Engineer: Which surface does this nanobody cover? The target is a putative Se/S carrier protein-like domain-containing protein from Clostridiaceae.

Target sequence: MSLYILFPNHSNGMLMENILIENNIKYTISPTPRELSICCGISIIINKEDRQLVEELIEEESNLKIEGIHELKKKRKKFINI

Starting nanobody: QVQLQESGGGLVQAGGSLRLSCAASERISDDGFWGWFRQAPGREREFLAQIDVGGDYTYYAESVKDRTTISRDNAKNTVYLEMNNLNADDTGIYFCAAVPGVTGDPVNQGWYWGQGTQVTVSS

This is the structural model for those sequences.
Amino acid sequence: MSLYILFPNHSNGMLMENILIENNIKYTISPTPRELSICCGISIIINKEDRQLVEELIEEESNLKIEGIHELKKKRKKFINI
Amino acid sequence: QVQLQESGGGLVQAGGSLRLSCAASERISDDGFWGWFRQAPGREREFLAQIDVGGDYTYYAESVKDRTTISRDNAKNTVYLEMNNLNADDTGIYFCAAVPGVTGDPVNQGWYWGQGTQVTVSS
């Protein structure tokens, strides 16, 4: 299971990415799963084990806004052919 | 490692149009995506547009959405940015960016960045 951090815009995603890098927290930038949101085209995947630390970092950063954190099962490639 | 190369920058007249392209050194997978950003002197890098490689979803910053188009040509591993009605505030370095694909795991995969191309808007 992985956690997806969702954002209202790309600027908040970039701020979160920088925070994760500065704190040596593993992450992956991912397209927002369509079932979760359509407000921003990117999300950040983190490990469940890092949730508490990341939430503390989010609370400490007054300029950062997120839309939420969602737990999903890991999904491998899904081909959408036209 | 994906390497990105922008082209098409330079001097543009106010009120004119900009067309940038960016080629990737290797194929971006269908679950990857492209982005365009810019950075004016003394300011933070600003998101402009994003497009999926495998789908037709596009995302634009509100500040530029009425005059900006992102497109791609997967056969050429290339993304494009067109922006119309330029003004002095559009002066800056324009960066191509890509995320080459997604996994379900955090593996420290962020944006890959081009070196940028200067765009200068003159009166």

Analyst: It covers an exposed strand edge and the neighboring helices and loops. CDR3 runs along the target's Tyr27 to Ile29, CDR2 reaches its Arg34 and Gly41, and framework residues cover its His10 and Met14. Numbering is sequential along each chain, not an antibody scheme. All structures and binding outcomes here are computed predictions, with nothing measured experimentally.

Engineer: What does Asp31→Phe + Phe33→Val + Thr103→Ser do? In CDR1, Asp31 grazes the target's Pro31 and Lys77, and Phe33 rests on its Ser30, Pro31 and Ile42. Thr103 in CDR3 brushes its Ile45.

Analyst: Predicted binding is stronger, making this the current lead. Val33 keeps the target's Pro31, Phe31 grazes that proline, and Ser103 brushes the target's Thr28. The smaller valine may ease crowding, but no single mutation can take the credit.

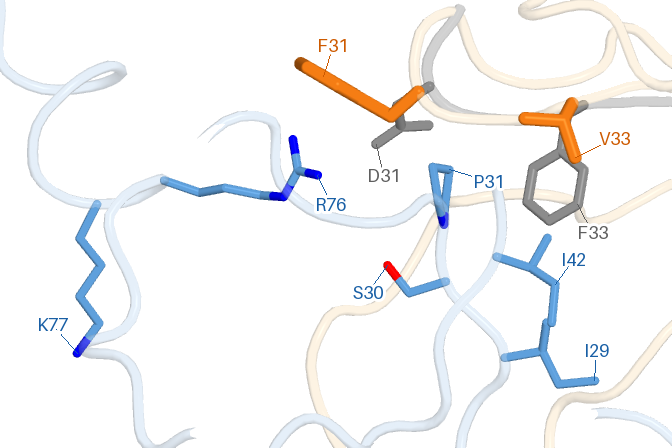
Phe33→Val and Asp31→Phe near the target's Pro31, Ile42 and Lys77, with old side chains gray, new ones orange and target residues blue. These views use one predicted model apiece and draw its polar contacts as dashes; some don't hold up in repeat predictions, and the text doesn't count them.

Engineer: And Tyr57→Phe + Gly110→Leu + Trp111→Gln? Tyr57 lies against the target's Arg34 and hydrogen-bonds to it, Gly110 skims its Glu17, Tyr27 and Ile29, and Trp111 covers its Ile29 and Ile42.

Analyst: Predicted affinity is far lower, and the binder has no reliable placement. Losing a hydroxyl, crowding the glycine site or uncovering the isoleucines could each be responsible.

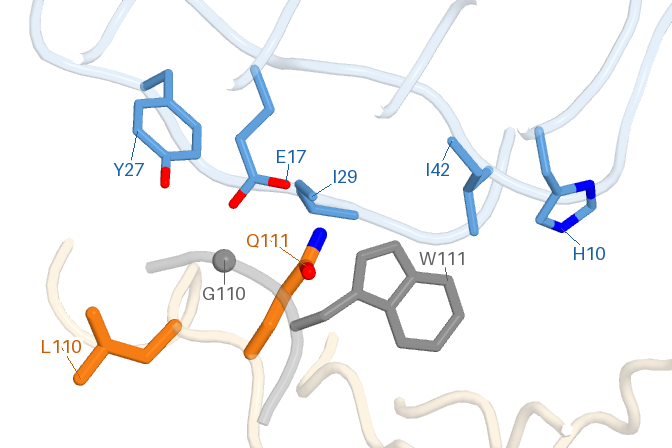
Trp111→Gln and Gly110→Leu overlaid on the earlier pose, near the target's Glu17, Ile29 and Ile42.

Engineer: What about Tyr59→Thr + Val99→Asp? Tyr59 sits on the target's Cys40 and Gly41, and Val99 on its Ile29.

Analyst: This mutant is predicted to bind much more weakly, with an uncertain pose. Threonine probably cannot match the ring's reach, and burying aspartate against isoleucine would be costly.

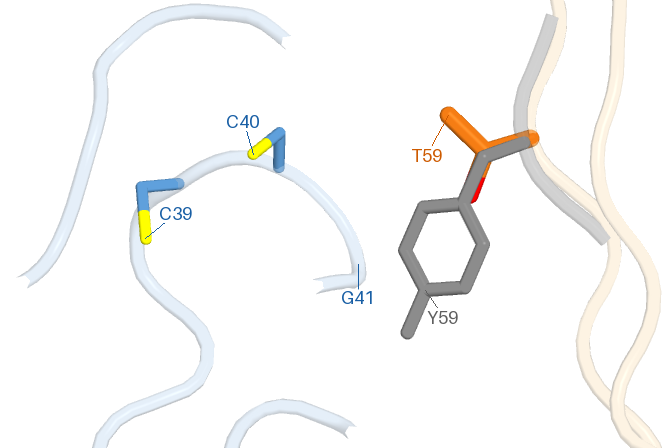
Tyr59→Thr overlaid on the earlier pose, beside the target's Cys39, Cys40 and Gly41.

Engineer: Take Val33→Thr + Tyr59→Arg, where valine touches the target's Pro31 and tyrosine its Cys40 and Gly41.

Analyst: Predicted affinity decreases sharply, and no dependable pose emerges. Both mutations make a packing contact more polar, and arginine may also be repelled by the target's Arg34.

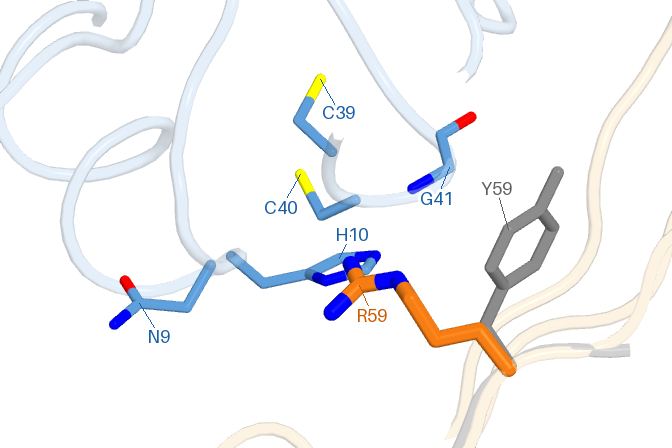
Tyr59→Arg overlaid on the earlier pose, near the target's His10, Cys40 and Gly41.

Engineer: How does Gly55→Met + Asn108→Ser fare? Gly55 has no lasting contact. Asn108 leans on the target's Lys26 and bonds to its Tyr27 backbone through both main chain and side chain.

Analyst: It is superior by the score and becomes the current lead. Ser108 keeps only the main-chain bond, and Met55 finds no lasting partner. The binder's Phe37, Asp52 and Trp111 gain contacts with the target's His10, Pro31 and Glu17 respectively, while Val107 loses its bond to the target's Tyr27. The binder may settle differently, though either mutation could cause that.

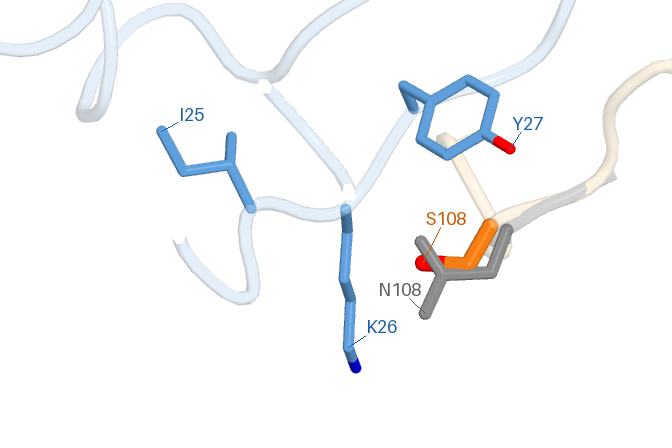
Asn108→Ser beside the target's Ile25, Lys26 and Tyr27.

Engineer: What happens with Gln50→Tyr + Tyr57→Glu + Tyr59→Ile? Gln50 hydrogen-bonds to the target's His10 and Gly41 backbone. Tyr57 rests on its Arg34, while Tyr59 now bonds to that arginine and touches its Gly41.

Analyst: Predicted binding is far weaker, with no trustworthy pose. Replacing all three probably dismantles CDR2's hydrogen bonds, but their individual costs are unknown.

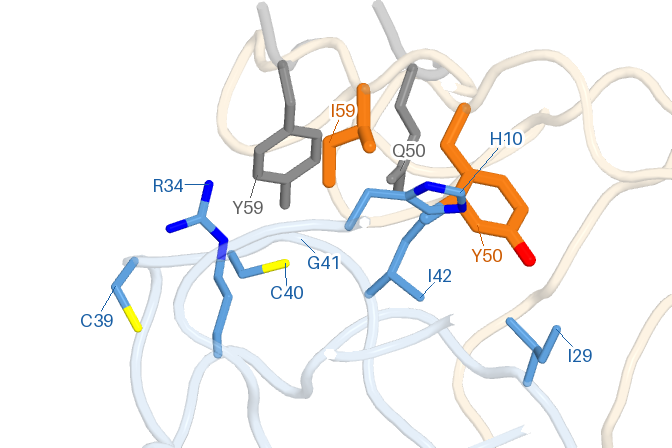
Gln50→Tyr and Tyr59→Ile near the target's His10, Arg34 and Gly41.

Engineer: And Val33→Phe + Ser108→Asp? Val33 contacts the target's Pro31, and Ser108 pairs with its Tyr27 backbone.

Analyst: That is far inferior by the score. Phe33 spreads over the target's Ile29, Ser30, Pro31 and Ile42, but Asp108 only grazes its Tyr27. The binder's Trp111 trades the target's Glu17 for His10, and Asp52 leaves the proline. The lost hydrogen bonds may outweigh the broader packing.

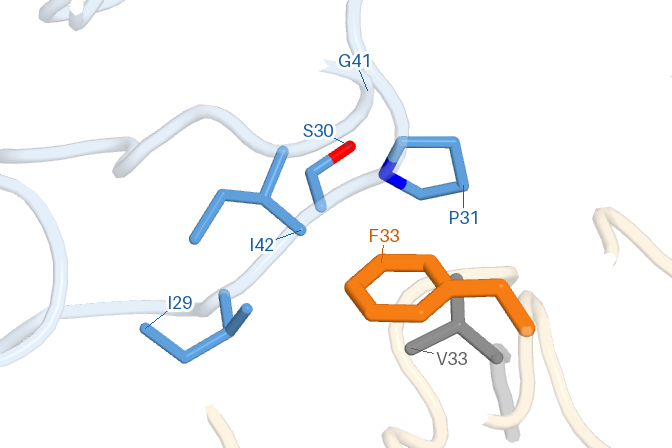
Val33→Phe near the target's Ile29, Ser30, Pro31 and Ile42.

Engineer: What about Tyr57→Asp alone, where the ring lies against the target's Arg34?

Analyst: Predicted affinity is much lower, and the binder cannot be placed with confidence. An opposite charge might seem to suit arginine, but a short carboxylate apparently cannot replace a broad ring lying along it.

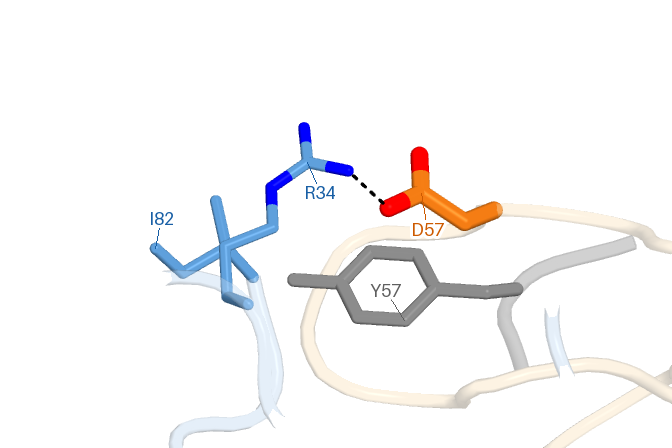
Tyr57→Asp near the target's Arg34 and Ile82.

Engineer: Consider Asp52→Ile + Tyr59→Phe + Gln109→Arg. Asp52 touches the target's Pro31, Tyr59 meets its Arg34 and Gly41, and Gln109 makes backbone bonds with its Tyr27 and Ile29.

Analyst: The mutant is predicted to bind far more weakly, leaving its pose unresolved. Phenylalanine lacks the hydroxyl that probably bonds to the target's Arg34, though the other mutations may matter as much.

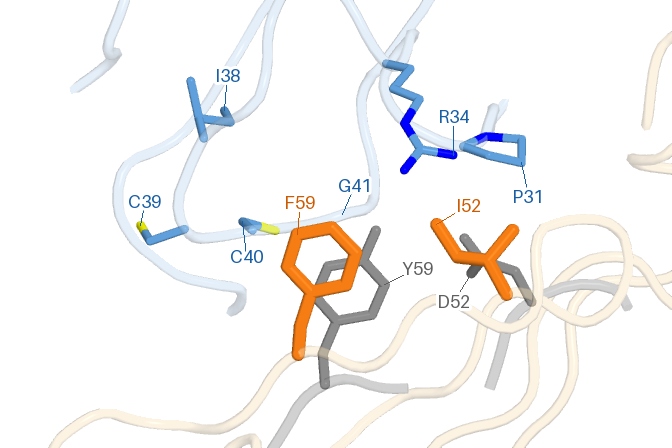
Tyr59→Phe and Asp52→Ile near the target's Pro31, Arg34 and Gly41.

Engineer: How about Tyr57→Ser, at that ring against the target's Arg34?

Analyst: Predicted affinity decreases steeply, again without a credible pose. Serine is uncharged and has a hydroxyl, so together with the aspartate result this suggests that tyrosine's size and flat face matter.

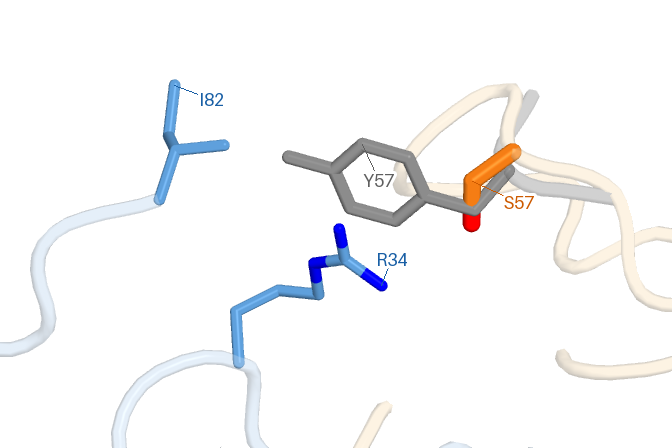
Tyr57→Ser overlaid on the earlier pose, near the target's Arg34 and Ile82.

Engineer: What does Asp52→Asn do to the residue touching the target's Pro31?

Analyst: Predicted affinity increases, and this is now the current lead. Asn52 keeps the proline contact, while the binder engages the target's tail: Asp30 meets its Lys77, Met55 makes a backbone bond with its Ile82, and Tyr57 bonds to its Asn81. Removing a charge while keeping the shape may let that tail settle against CDR1 and CDR2.

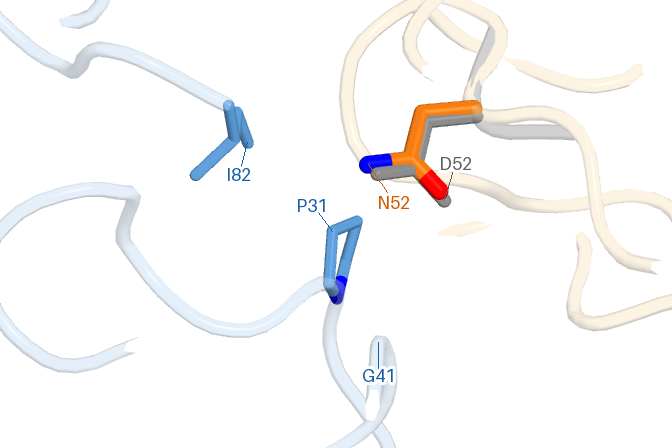
Asp52→Asn near the target's Pro31, Gly41 and Ile82.

Engineer: And Asp105→Glu + Val107→Ala? Asp105 forms a salt bridge with the target's Lys74, and Val107's backbone bonds to its Thr28.

Analyst: Predicted binding is much weaker. Both new residues bond through their backbones to the target's Thr28, and Ala107 to its Tyr27 too, but the salt bridge disappears. The binder's Asp30 and Phe31 also leave the target's Lys77, and Asn52 leaves its Pro31. Keeping the charge may be insufficient if the length changes, although alanine could share the blame.

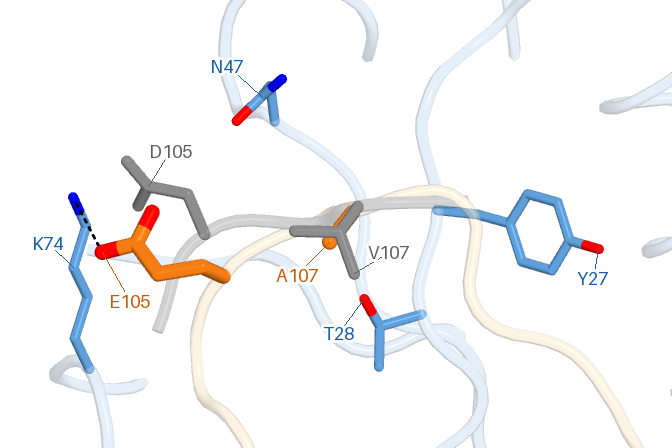
Asp105→Glu and Val107→Ala near the target's Tyr27, Thr28 and Lys74.

Engineer: What of Asn52→Leu + Tyr57→Met? Asn52 touches the target's Pro31, while Tyr57 lies against its Arg34, Asn81 and Ile82 and bonds to that asparagine.

Analyst: This one is far inferior by the score, and its placement is uncertain. Flexible nonpolar side chains probably cannot stand in for the amide and the hydroxyl-bearing ring.

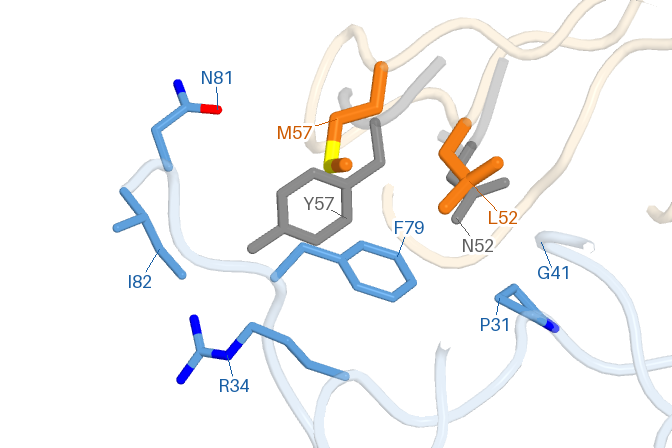
Tyr57→Met and Asn52→Leu near the target's Pro31, Arg34, Asn81 and Ile82.

Engineer: How does Phe31→Leu do? That ring now rests on the target's Lys77 and Ile82.

Analyst: Predicted affinity is lower. Leu31 just brushes the target's Pro31 and Ile82, and the binder's Asp30, Asn52 and Met55 lose their links to its Lys77, Pro31 and Ile82 respectively. The larger ring probably gives the tail a platform.

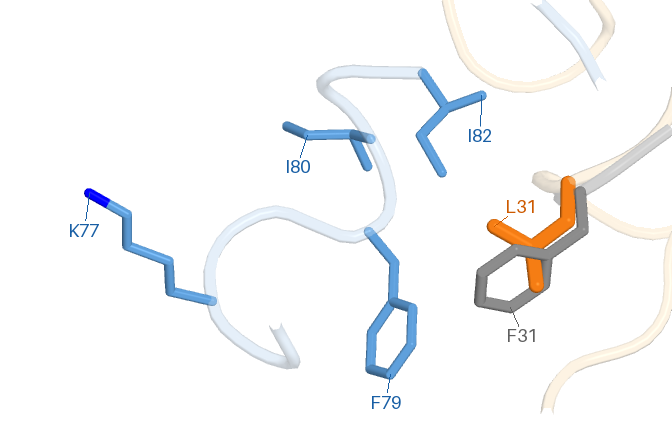
Phe31→Leu near the target's Lys77, Phe79 and Ile82.

Engineer: And Pro106→Gln? The proline nestles among the target's Lys26, Tyr27, Ile45, Ile46 and Asn47.

Analyst: It is predicted to bind more weakly. Gln106 holds no lasting contact. The binder's Ser108 gains a bond to the target's Tyr27 backbone, but Asp30, Met55 and Tyr57 lose links to the tail. Proline likely both fills this hollow and stiffens CDR3.

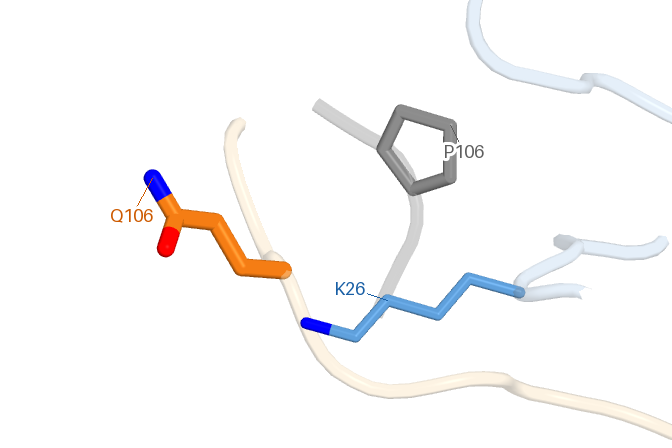
Pro106→Gln near the target's Lys26, with the old binder overlaid on the new pose.

Engineer: What about Val107→Arg, where the backbone bonds to the target's Thr28?

Analyst: Predicted binding is weaker. Arg107 merely skims the target's Tyr27 and Thr28. The binder's Asp105, Pro106 and Asp30 lose its Lys74, Lys26 and Lys77 respectively. A long positive side chain may unsettle the loop among so many lysines.

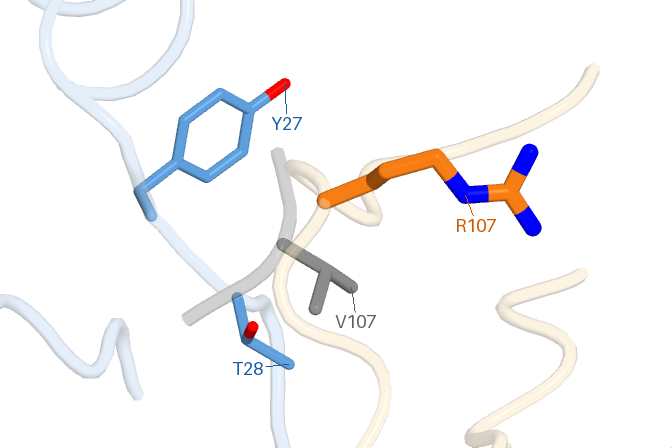
Val107→Arg beside the target's Tyr27 and Thr28.

Engineer: Take Phe31→Ile + Ser108→Tyr. Phe31 supports the target's Lys77 and Ile82, and Ser108 pairs with its Tyr27 backbone.

Analyst: Predicted affinity decreases. Tyr108 keeps the pairing, stretches along the target's Asn24 to Tyr27 and bonds to its Asn24 backbone. Ile31, however, only grazes the target's Pro31, and the same links vanish as with leucine. Losing the ring at 31 may be the cause, so tyrosine's own effect remains unclear.

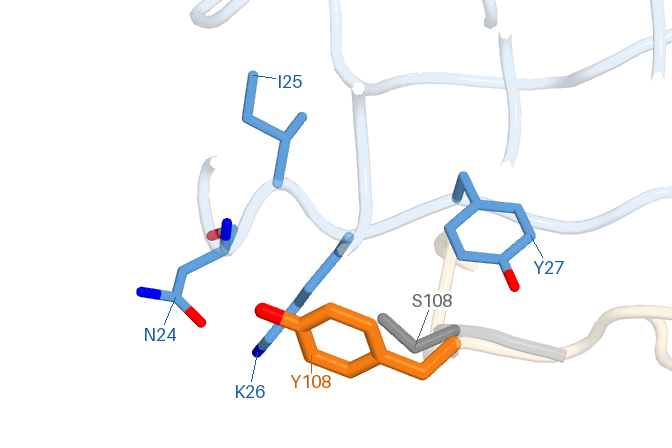
Ser108→Tyr beside the target's Asn24, Ile25, Lys26 and Tyr27.

Engineer: And Asp105→Gly, at the salt bridge with the target's Lys74?

Analyst: The mutant is inferior by the score. Gly105 makes no stable contact, and the binder's Asp30, Phe31 and Met55 lose links to the target's Lys77 and Ile82. As the glutamate mutant also suggests, this bridge may help hold the tail in place.

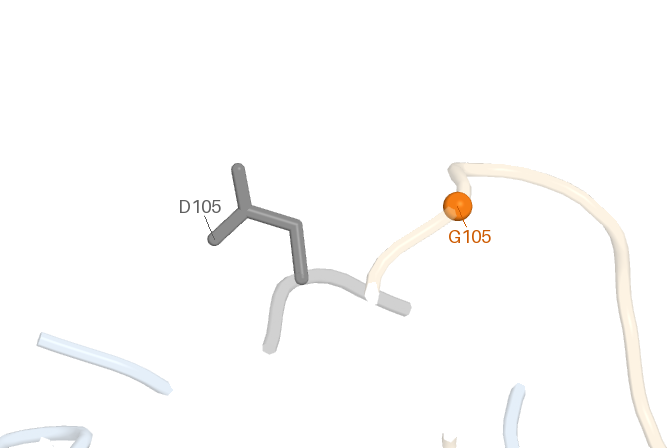
Asp105→Gly with the old binder overlaid on the new pose, and no target residue close enough to draw.

Engineer: Which design is best overall?

Analyst: The one carrying Asp31→Phe + Phe33→Val + Asp52→Asn + Gly55→Met + Thr103→Ser + Asn108→Ser. It is predicted to bind far more tightly than the start, with a confidently modelled interface.

Final nanobody: QVQLQESGGGLVQAGGSLRLSCAASERISDFGVWGWFRQAPGREREFLAQINVGMDYTYYAESVKDRTTISRDNAKNTVYLEMNNLNADDTGIYFCAAVPGVSGDPVSQGWYWGQGTQVTVSS

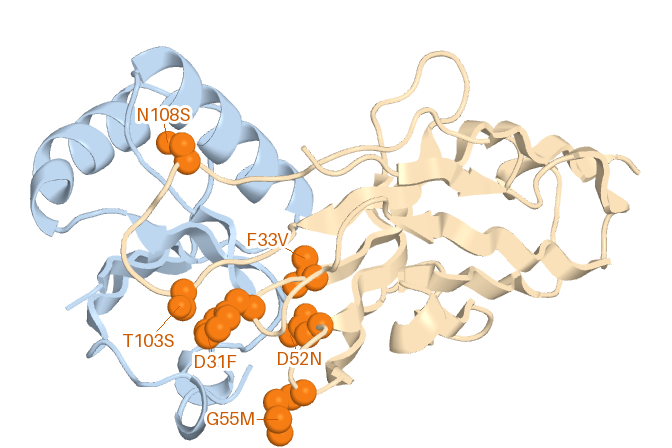
The final complex, with the target pale blue, the binder pale orange and side chains that differ from the start as orange spheres.

Engineer: So what does this target want from a binder?

Analyst: The predictions favor a CDR3 whose residues 107 to 109 hydrogen-bond through their backbone along the target's Tyr27 to Ile29. Beside them, the binder's Pro106 fills a hollow and a short acidic Asp105 meets the target's Lys74. Its Val99 and Trp111 give nonpolar cover to the target's Ile29, and framework aromatics cover the target's His10 and Met14.

In CDR2 they favor tyrosine at 57 and neutral asparagine at 52. Gln50 and Tyr59 supply hydrogen bonds and seem worth keeping, though neither is tested alone. In CDR1, an aromatic Phe31 and acidic Asp30 engage the target's tail, while compact Val33 meets its Pro31.

They disfavor small polar residues at 57, leucine at 31, glycine at 105, glutamine at 106 and arginine at 107. Extra contacts at one position are no guarantee of stronger predicted binding when links elsewhere are lost.